# Tuning a minibinder against a gamma-glutamylcyclotransferase

The target is a glutathione-specific gamma-glutamylcyclotransferase from Parvibaculaceae.

Target sequence: MRHRTPPIGPDGLWIFGYGSLMWEPGFAYRRAERAQVTGWHRRMSMMGSKSYGWVSRPGLAAGLHPGGVVDGIAFLLAPEDCPATLPVLSAREWAYLAVMAPARLASGERVRALTYVAHPTNGRFHPHRPRGDFLRRLNHGVGRKGAAADYLRLSAEALTAHGVYLSDLHDLVPLIDRGRAATAKRR

Starting binder sequence: DEELAAQILVLEASLQTAWSEESPGPSDQVDLWIIGPGFPEIDIRVTKAELEAIIAALKAERRRRA

Predicted structure:
Amino acid sequence: MRHRTPPIGPDGLWIFGYGSLMWEPGFAYRRAERAQVTGWHRRMSMMGSKSYGWVSRPGLAAGLHPGGVVDGIAFLLAPEDCPATLPVLSAREWAYLAVMAPARLASGERVRALTYVAHPTNGRFHPHRPRGDFLRRLNHGVGRKGAAADYLRLSAEALTAHGVYLSDLHDLVPLIDRGRAATAKRR
Amino acid sequence: DEELAAQILVLEASLQTAWSEESPGPSDQVDLWIIGPGFPEIDIRVTKAELEAIIAALKAERRRRA
């Protein structure tokens, strides 16, 4: 039996965000809690986004890769909102794989959450990471919603607002600011 | 071949999630739900042992194609 709608419980559907969903979910929700998903980790591996990049100055966006653990925000979508919200979310996350993953909420509650992981054969998937090239792409990408560096900063700020500090993410923010200042001084 | 490698990576992540959860016994079920463009649609319930076997078979197939 083919099934494209994720399982929706009597209380609704949890949606786990680890990038822009954390600070701009784009849907109404009943609850938002910090959460952790095991078996996946965050990388800035998705390119060509019109939101935080441009074809001549591509930026980076987050994706989940196998292994490890990832902190983010889980949002509870009411059951009556799922039919209108899920198609919009699928269109927004067209370059990703939709998966249902177990998540542990800050409350200690264990839920299954819909999330969007990196799709390894999608054209936006670019996992290579020389550190200098990575920072250059974040500093130079500009899209419809702002610079790619703002994506990283806003993601870190959303986690901080929920009491989460991630050295792999938060420590990158000052490096991007230093790189942008250096680029501006080259004039 | 890239598609097979992608399937292996995603299924390994699912298995790691299942083993890292506090679960009863060795026959624990894993519910897999994976949907995306150009990816085989997966909506199955298997044991952890069955998932390990599926991953091993995919790895063997990938080795044969190399």

All structures and binding effects here are computed rather than measured, so they may be mistaken.

## Round 1: p.Ala6Leu

Is p.Ala6Leu, in the binder's first helix, a gain, a loss or neutral for predicted binding?

Result: A loss. Binder Ala6 rests against target Pro120, and with leucine there the binder can no longer be placed reliably on the target. The larger side chain probably lacks room. The starting design remains the incumbent, the best so far and the base for the next mutation.

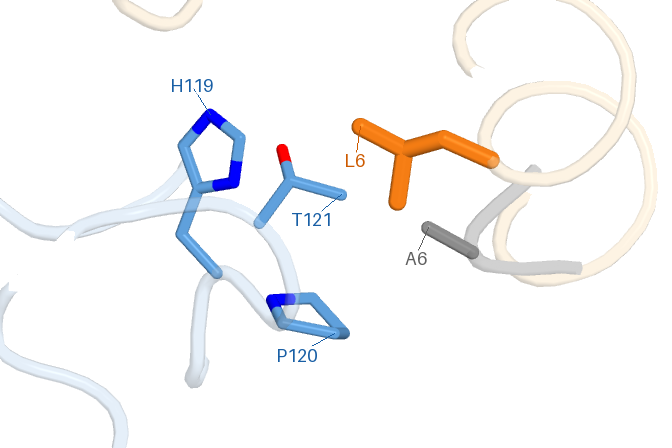
Close-up of p.Ala6Leu, with the old side chain gray, the new one orange, and target His119, Pro120 and Thr121 blue. Throughout, dashed lines are the polar contacts of just the one model drawn; a bond that most other predictions lack is treated as absent in the text.

## Round 2: p.Gln16His

Is predicted binding enhanced by p.Gln16His, further along that helix?

Result: No, it is essentially unaltered. Binder Gln16 touches target Gly39, whereas histidine finds no lasting partner. Other contacts are traded: binder Glu22 gains a salt bridge to target Arg104, for example, while binder Ser20 leaves target Thr38. These shifts may cancel out, and the incumbent stays.

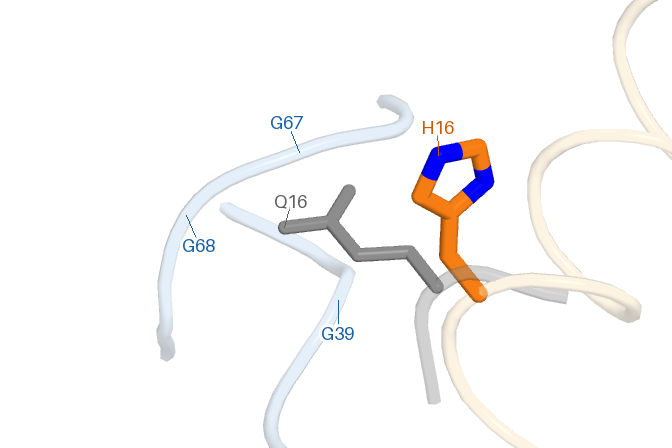
The p.Gln16His site with target Gly39, Gly67 and Gly68.

## Round 3: p.Glu3Gln

How does p.Glu3Gln, near the binder's N-terminus, alter the modelled interaction?

Result: It leaves the interaction about the same. Glutamate and glutamine both only graze target Thr121, which suggests that the negative charge contributes little here. The mutation is not kept.

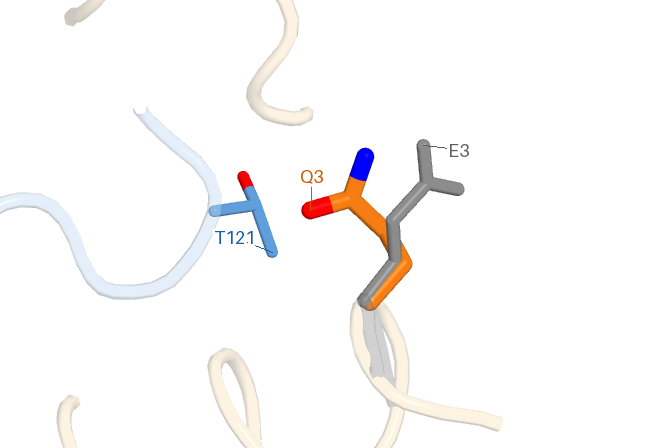
The p.Glu3Gln site with target Thr121.

## Round 4: p.Ala13Lys

Would you label p.Ala13Lys, in the first helix, a gain, a loss or neutral for computed binding?

Result: A loss. Binder Ala13 nestles against target Trp40 and Pro66, while the lysine variant has no dependable bound arrangement. A long, charged side chain is probably hard to accommodate on this nonpolar patch. The incumbent keeps alanine.

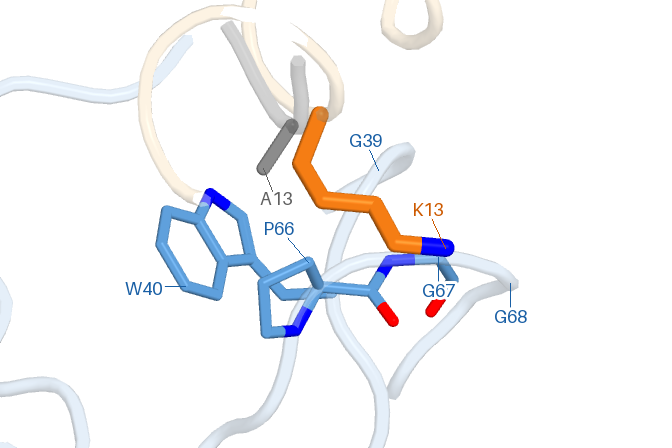
The p.Ala13Lys variant laid onto the earlier design's pose, with target Gly39, Trp40 and Pro66.

## Round 5: p.Ile35Ser

Does p.Ile35Ser, in the binder's first strand, enhance predicted binding?

Result: Yes, it is enhanced. Binder Ile35 contributes a backbone-to-backbone hydrogen bond with target Ala98. Serine preserves this, adds contact with target His3 and hydrogen-bonds to the backbone of target Arg4. Binder Glu41 also comes against that arginine.

A small polar side chain seems to suit the exposed backbone of the target's N-terminal loop, to which isoleucine's hydrocarbon can offer no hydrogen bond. This variant becomes the incumbent.

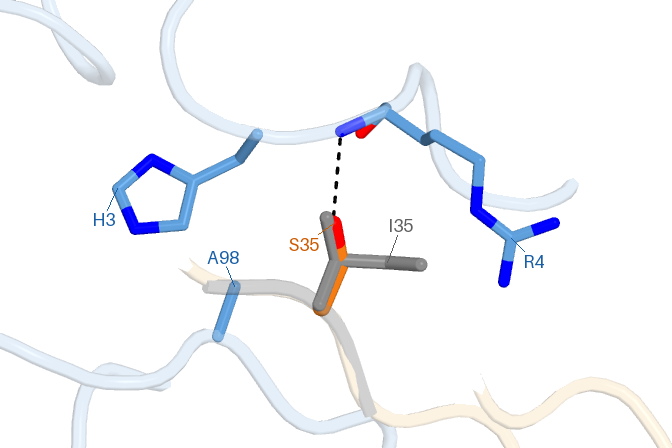
The p.Ile35Ser site with target His3, Arg4 and Ala98.

## Round 6: p.Glu41Pro

What does p.Glu41Pro, in a binder loop, do to the predicted interaction?

Result: The interaction is essentially unaltered. Binder Glu41 lies against target Arg4 and forms a salt bridge with it. Proline maintains contact but cannot pair charges, so this salt bridge appears dispensable. The incumbent is unchanged.

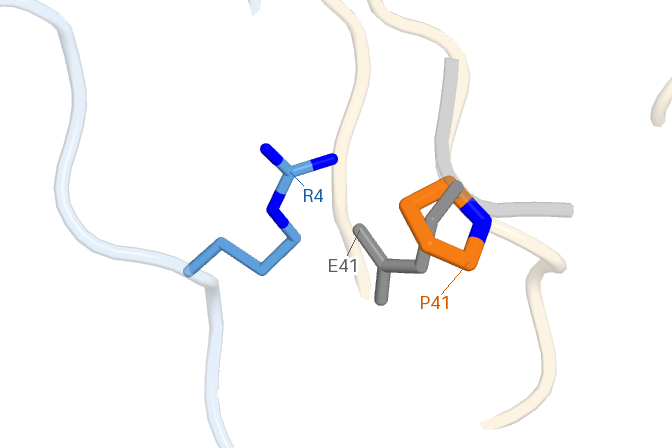
The p.Glu41Pro site with target Arg4.

## Round 7: p.Asp43Thr

Is p.Asp43Thr, in the binder's second strand, a gain, a loss or neutral for modelled binding?

Result: A loss. Binder Asp43 also forms a salt bridge with target Arg4, and uncharged threonine has no persistent contact with the target. This charge pair may matter more than the previous one, although contacts along the binder's first helix shift too. Aspartate stays.

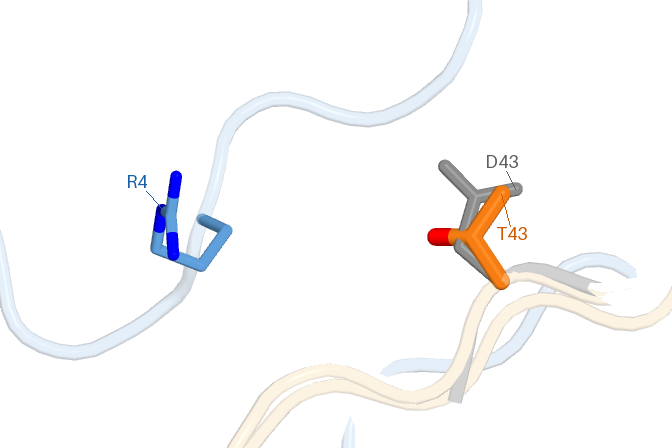
The p.Asp43Thr site with target Arg4.

## Round 8: p.Trp33Tyr

Is binding expected to be enhanced by p.Trp33Tyr, in the first strand?

Result: No, it is diminished. Binder Trp33 sits among target loop residues Arg4, Pro6 and Pro7 and target strand residues Ala98, Val99, Met100 and Leu114, with its backbone hydrogen-bonded to that of Met100.

Tyrosine retains most of this and adds a hydrogen bond to the backbone of target Arg4, but it does not reach target Leu114. The broader ring system of tryptophan probably fills the site better, and the incumbent keeps it.

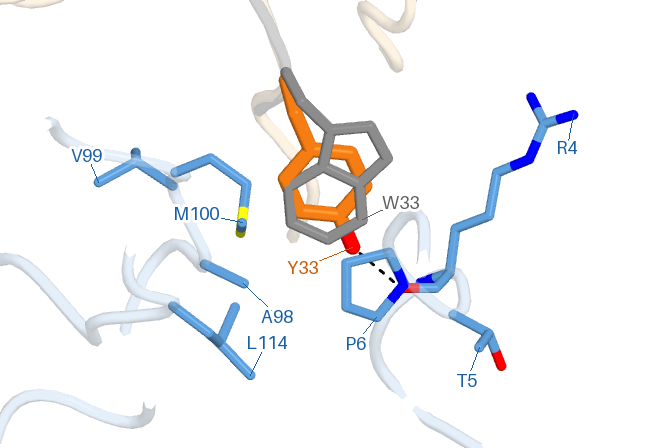
The p.Trp33Tyr site with target Arg4, Pro6, Ala98, Met100 and Leu114.

## Round 9: p.Glu3Ser

How does p.Glu3Ser, early in the first helix, change the computed interaction?

Result: It makes little difference. Serine, like glutamate, only brushes target Thr121. Together with the glutamine variant, this suggests that neither length nor charge matters much at this peripheral position. The incumbent stands.

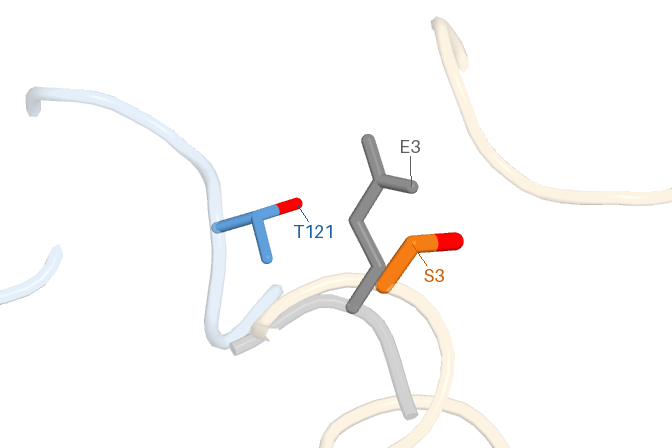
The p.Glu3Ser site with target Thr121.

## Round 10: p.Trp33Val

Does p.Trp33Val, in the first strand, count as a gain, a loss or neutral for predicted binding?

Result: A large loss. Of the target residues surrounding binder Trp33, valine touches only Arg4, and the backbone hydrogen bond with target Met100 disappears. Valine generally suits strands, but the order of tryptophan, then tyrosine, then valine implies that this site rewards a large aromatic surface. Tryptophan is retained.

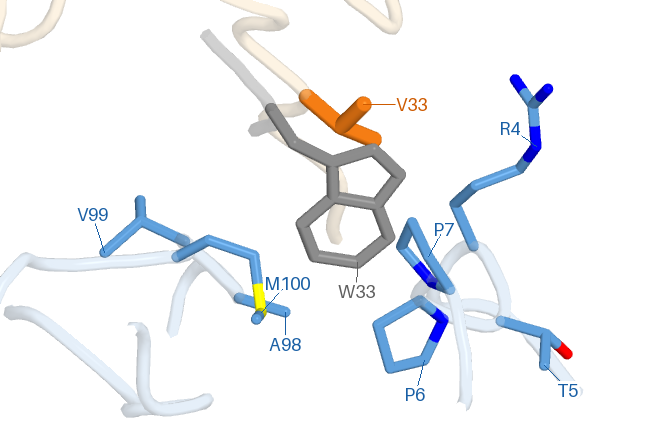
The p.Trp33Val site with target Arg4, Pro6, Pro7, Val99 and Met100.

## Round 11: p.Ser20Asp

Is modelled binding enhanced by p.Ser20Asp, in the loop after the first helix?

Result: No, it is diminished. Binder Ser20 leans on target Thr38, while aspartate makes no stable contact with the target. A carboxylate is costly to draw out of water without a partner, which may explain why it serves less well. Serine stays.

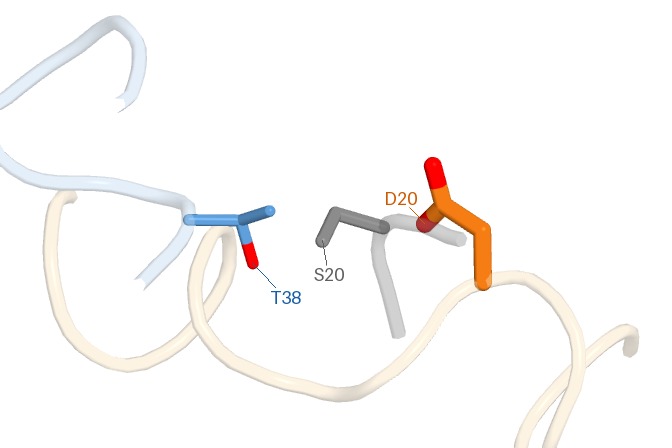
The p.Ser20Asp site with target Thr38.

## Round 12: p.Thr17Phe

How does p.Thr17Phe, in the first helix, affect the predicted interaction?

Result: The interaction is diminished. Binder Thr17 hydrogen-bonds to target Trp40 and the backbone of target Thr38, and touches target Ala101 and Pro102. Phenylalanine gives these up and lies against target Thr38 and Gly39. Either its bulk or the missing hydrogen bonds could be responsible, and this round cannot separate them. The incumbent holds.

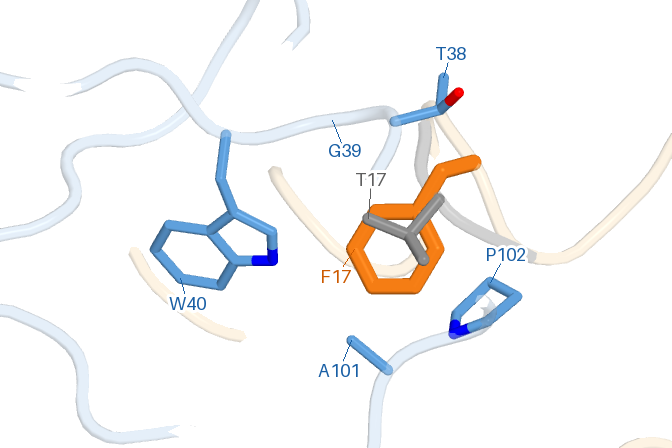
The p.Thr17Phe site with target Thr38, Gly39, Trp40, Ala101 and Pro102.

## Round 13: p.Thr17Ala

At the same position, is p.Thr17Ala a gain, a loss or neutral for computed binding?

Result: A gain. Alanine also gives up threonine's hydrogen bonds, keeping only the contact with target Pro102. Bulk is therefore the likelier problem with phenylalanine. Alanine may fit more easily, and it favors a helix more than beta-branched threonine does. The incumbent is now p.Thr17Ala+p.Ile35Ser.

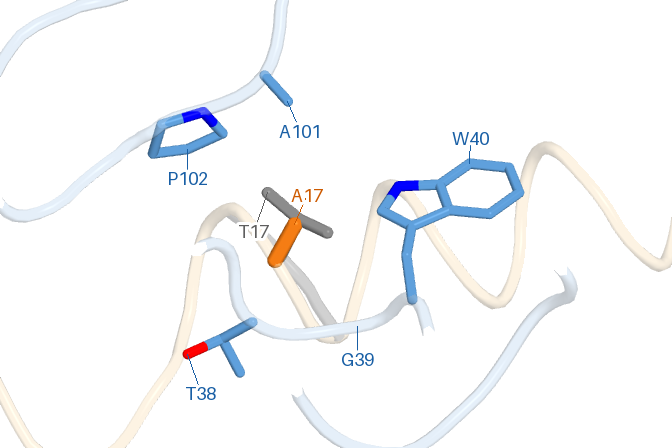
The p.Thr17Ala site with target Thr38, Gly39, Trp40, Ala101 and Pro102.

## Round 14: p.Glu22Val

Does p.Glu22Val, in the loop after the first helix, enhance predicted binding?

Result: No, it is greatly diminished. Binder Glu22 has no consistent target partner in the incumbent, and valine merely skims target Arg110. Glutamate did pair with that arginine in the starting design, so charge may play a part, but the contacts do not explain so large a drop. Glutamate stays.

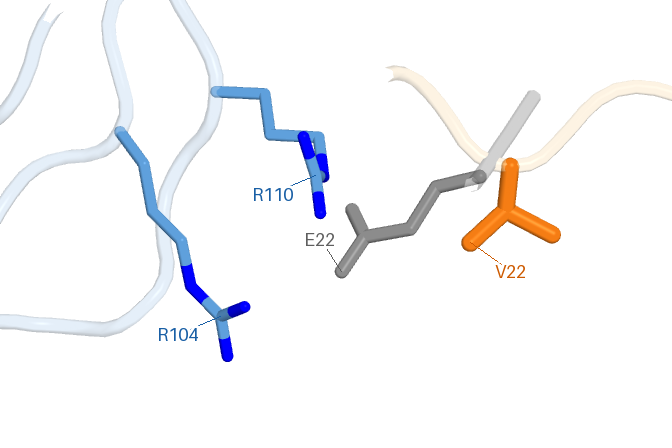
The p.Glu22Val site with target Arg104 and Arg110.

## Round 15: p.Val10Trp

What effect does p.Val10Trp, in the first helix, have on the modelled interaction?

Result: The interaction is diminished. Binder Val10 touches target Leu97. Tryptophan instead reaches target Trp40, Pro66, Val117, Ala118 and Pro120, and hydrogen-bonds to the backbone of Ala118. Wider contact need not mean a better fit, since the large ring may disturb how the helix sits. The incumbent keeps valine.

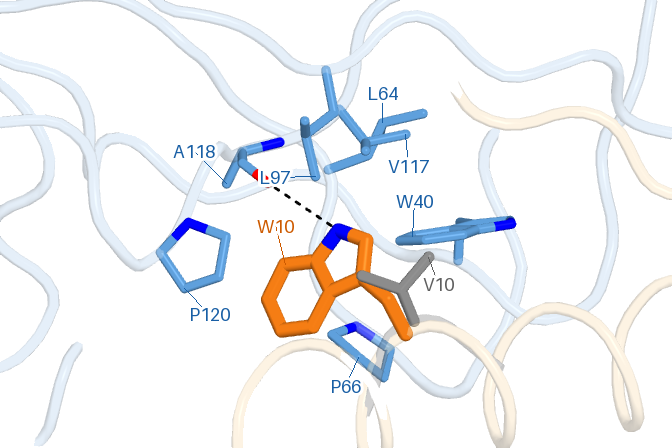
The p.Val10Trp site with target Trp40, Pro66, Leu97, Ala118 and Pro120.

## Round 16: p.Gln16Met

Would you call p.Gln16Met, in the first helix, a gain, a loss or neutral for predicted binding?

Result: A loss. Methionine exchanges glutamine's contact with target Gly39 for one with target Gly67. Histidine lost the same contact without penalty, so that alone is no explanation. The position may simply prefer a polar side chain. The mutation is dropped.

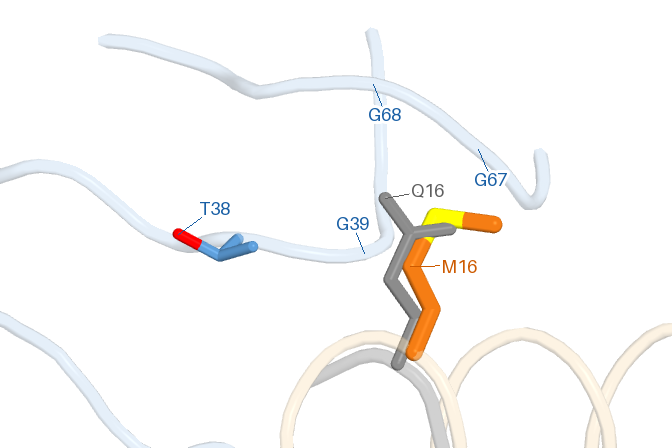
The p.Gln16Met site with target Thr38, Gly39, Gly67 and Gly68.

## Round 17: p.Ala18His

Is computed binding enhanced by p.Ala18His, near the end of the first helix?

Result: No, it is essentially unaltered. Binder Ala18 is just within reach of target Pro102, and histidine makes fuller contact with it. There appears to be room for a ring here, but little reward. The incumbent remains.

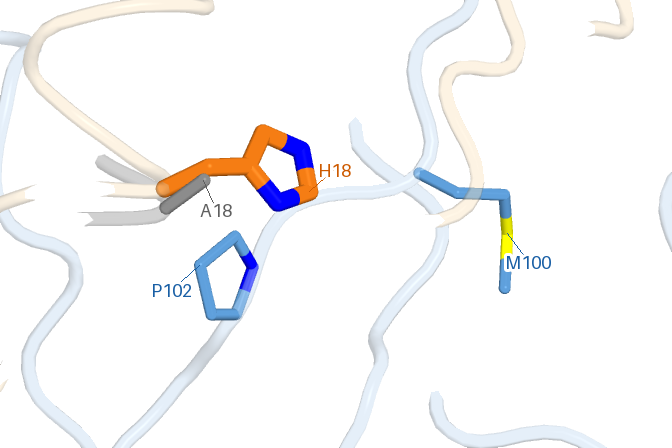
The p.Ala18His site with target Met100 and Pro102.

## Round 18: p.Glu41Gly

How does p.Glu41Gly, in the loop between the binder's strands, alter the predicted interaction?

Result: The interaction is enhanced. Glycine gives up the salt bridge with target Arg4 and scarcely reaches that residue. Helix contacts also shift: binder Leu9, Gln16 and Ala17 gain target Thr121, Pro66 and Gly39 respectively, while binder Ala6 and Ala13 lose their partners.

Proline removed the same charge without benefit, so glycine's backbone freedom may be what helps the binder settle. The local contacts alone do not explain the gain. This variant becomes the incumbent.

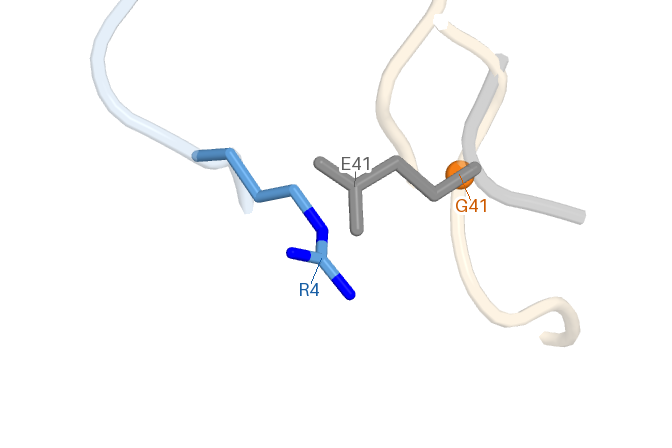
The p.Glu41Gly site with target Arg4.

## What this target wants from a binder

The best design overall is p.Thr17Ala+p.Ile35Ser+p.Glu41Gly. It ranks far above the start in predicted binding, and its interface is modelled with confidence.

Final binder sequence: DEELAAQILVLEASLQAAWSEESPGPSDQVDLWISGPGFPGIDIRVTKAELEAIIAALKAERRRRA

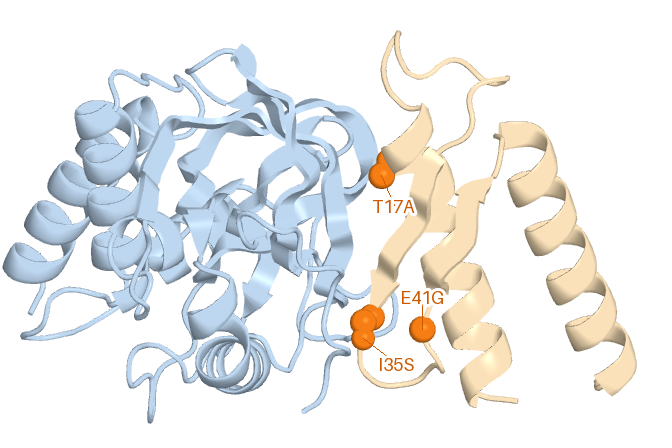
The whole final complex, with the target pale blue, the binder pale orange and the side chains that differ from the start as orange spheres.

The predictions favor a binder strand that pairs its backbone with target Ala98 and Met100. On that strand, binder position 33 does best with tryptophan, lodged between the target's strands and its N-terminal loop, and position 35 with a small polar serine that bonds to the backbone of target Arg4. Binder Ile34 and Phe39 add nonpolar contact with target Leu97, though neither was varied.

Along the binder's first helix, the predictions favor compact side chains: valine at position 10, against target Leu97 and Pro120, and alanine at 17, against target Gly39, Trp40 and Pro66. Alanine also outranks the larger replacements tried at binder positions 6 and 13, although neither holds its contacts in the final model. Polar glutamine or histidine suits binder position 16, while positions 3 and 18 tolerate the changes tried.

Elsewhere on the binder, the predictions favor serine at position 20, glycine at 41 and acidic residues at 22 and 43. They argue against shrinking the tryptophan, removing those acidic side chains, or crowding the helix's contact face with bulky residues, even when the bulk brings new contacts.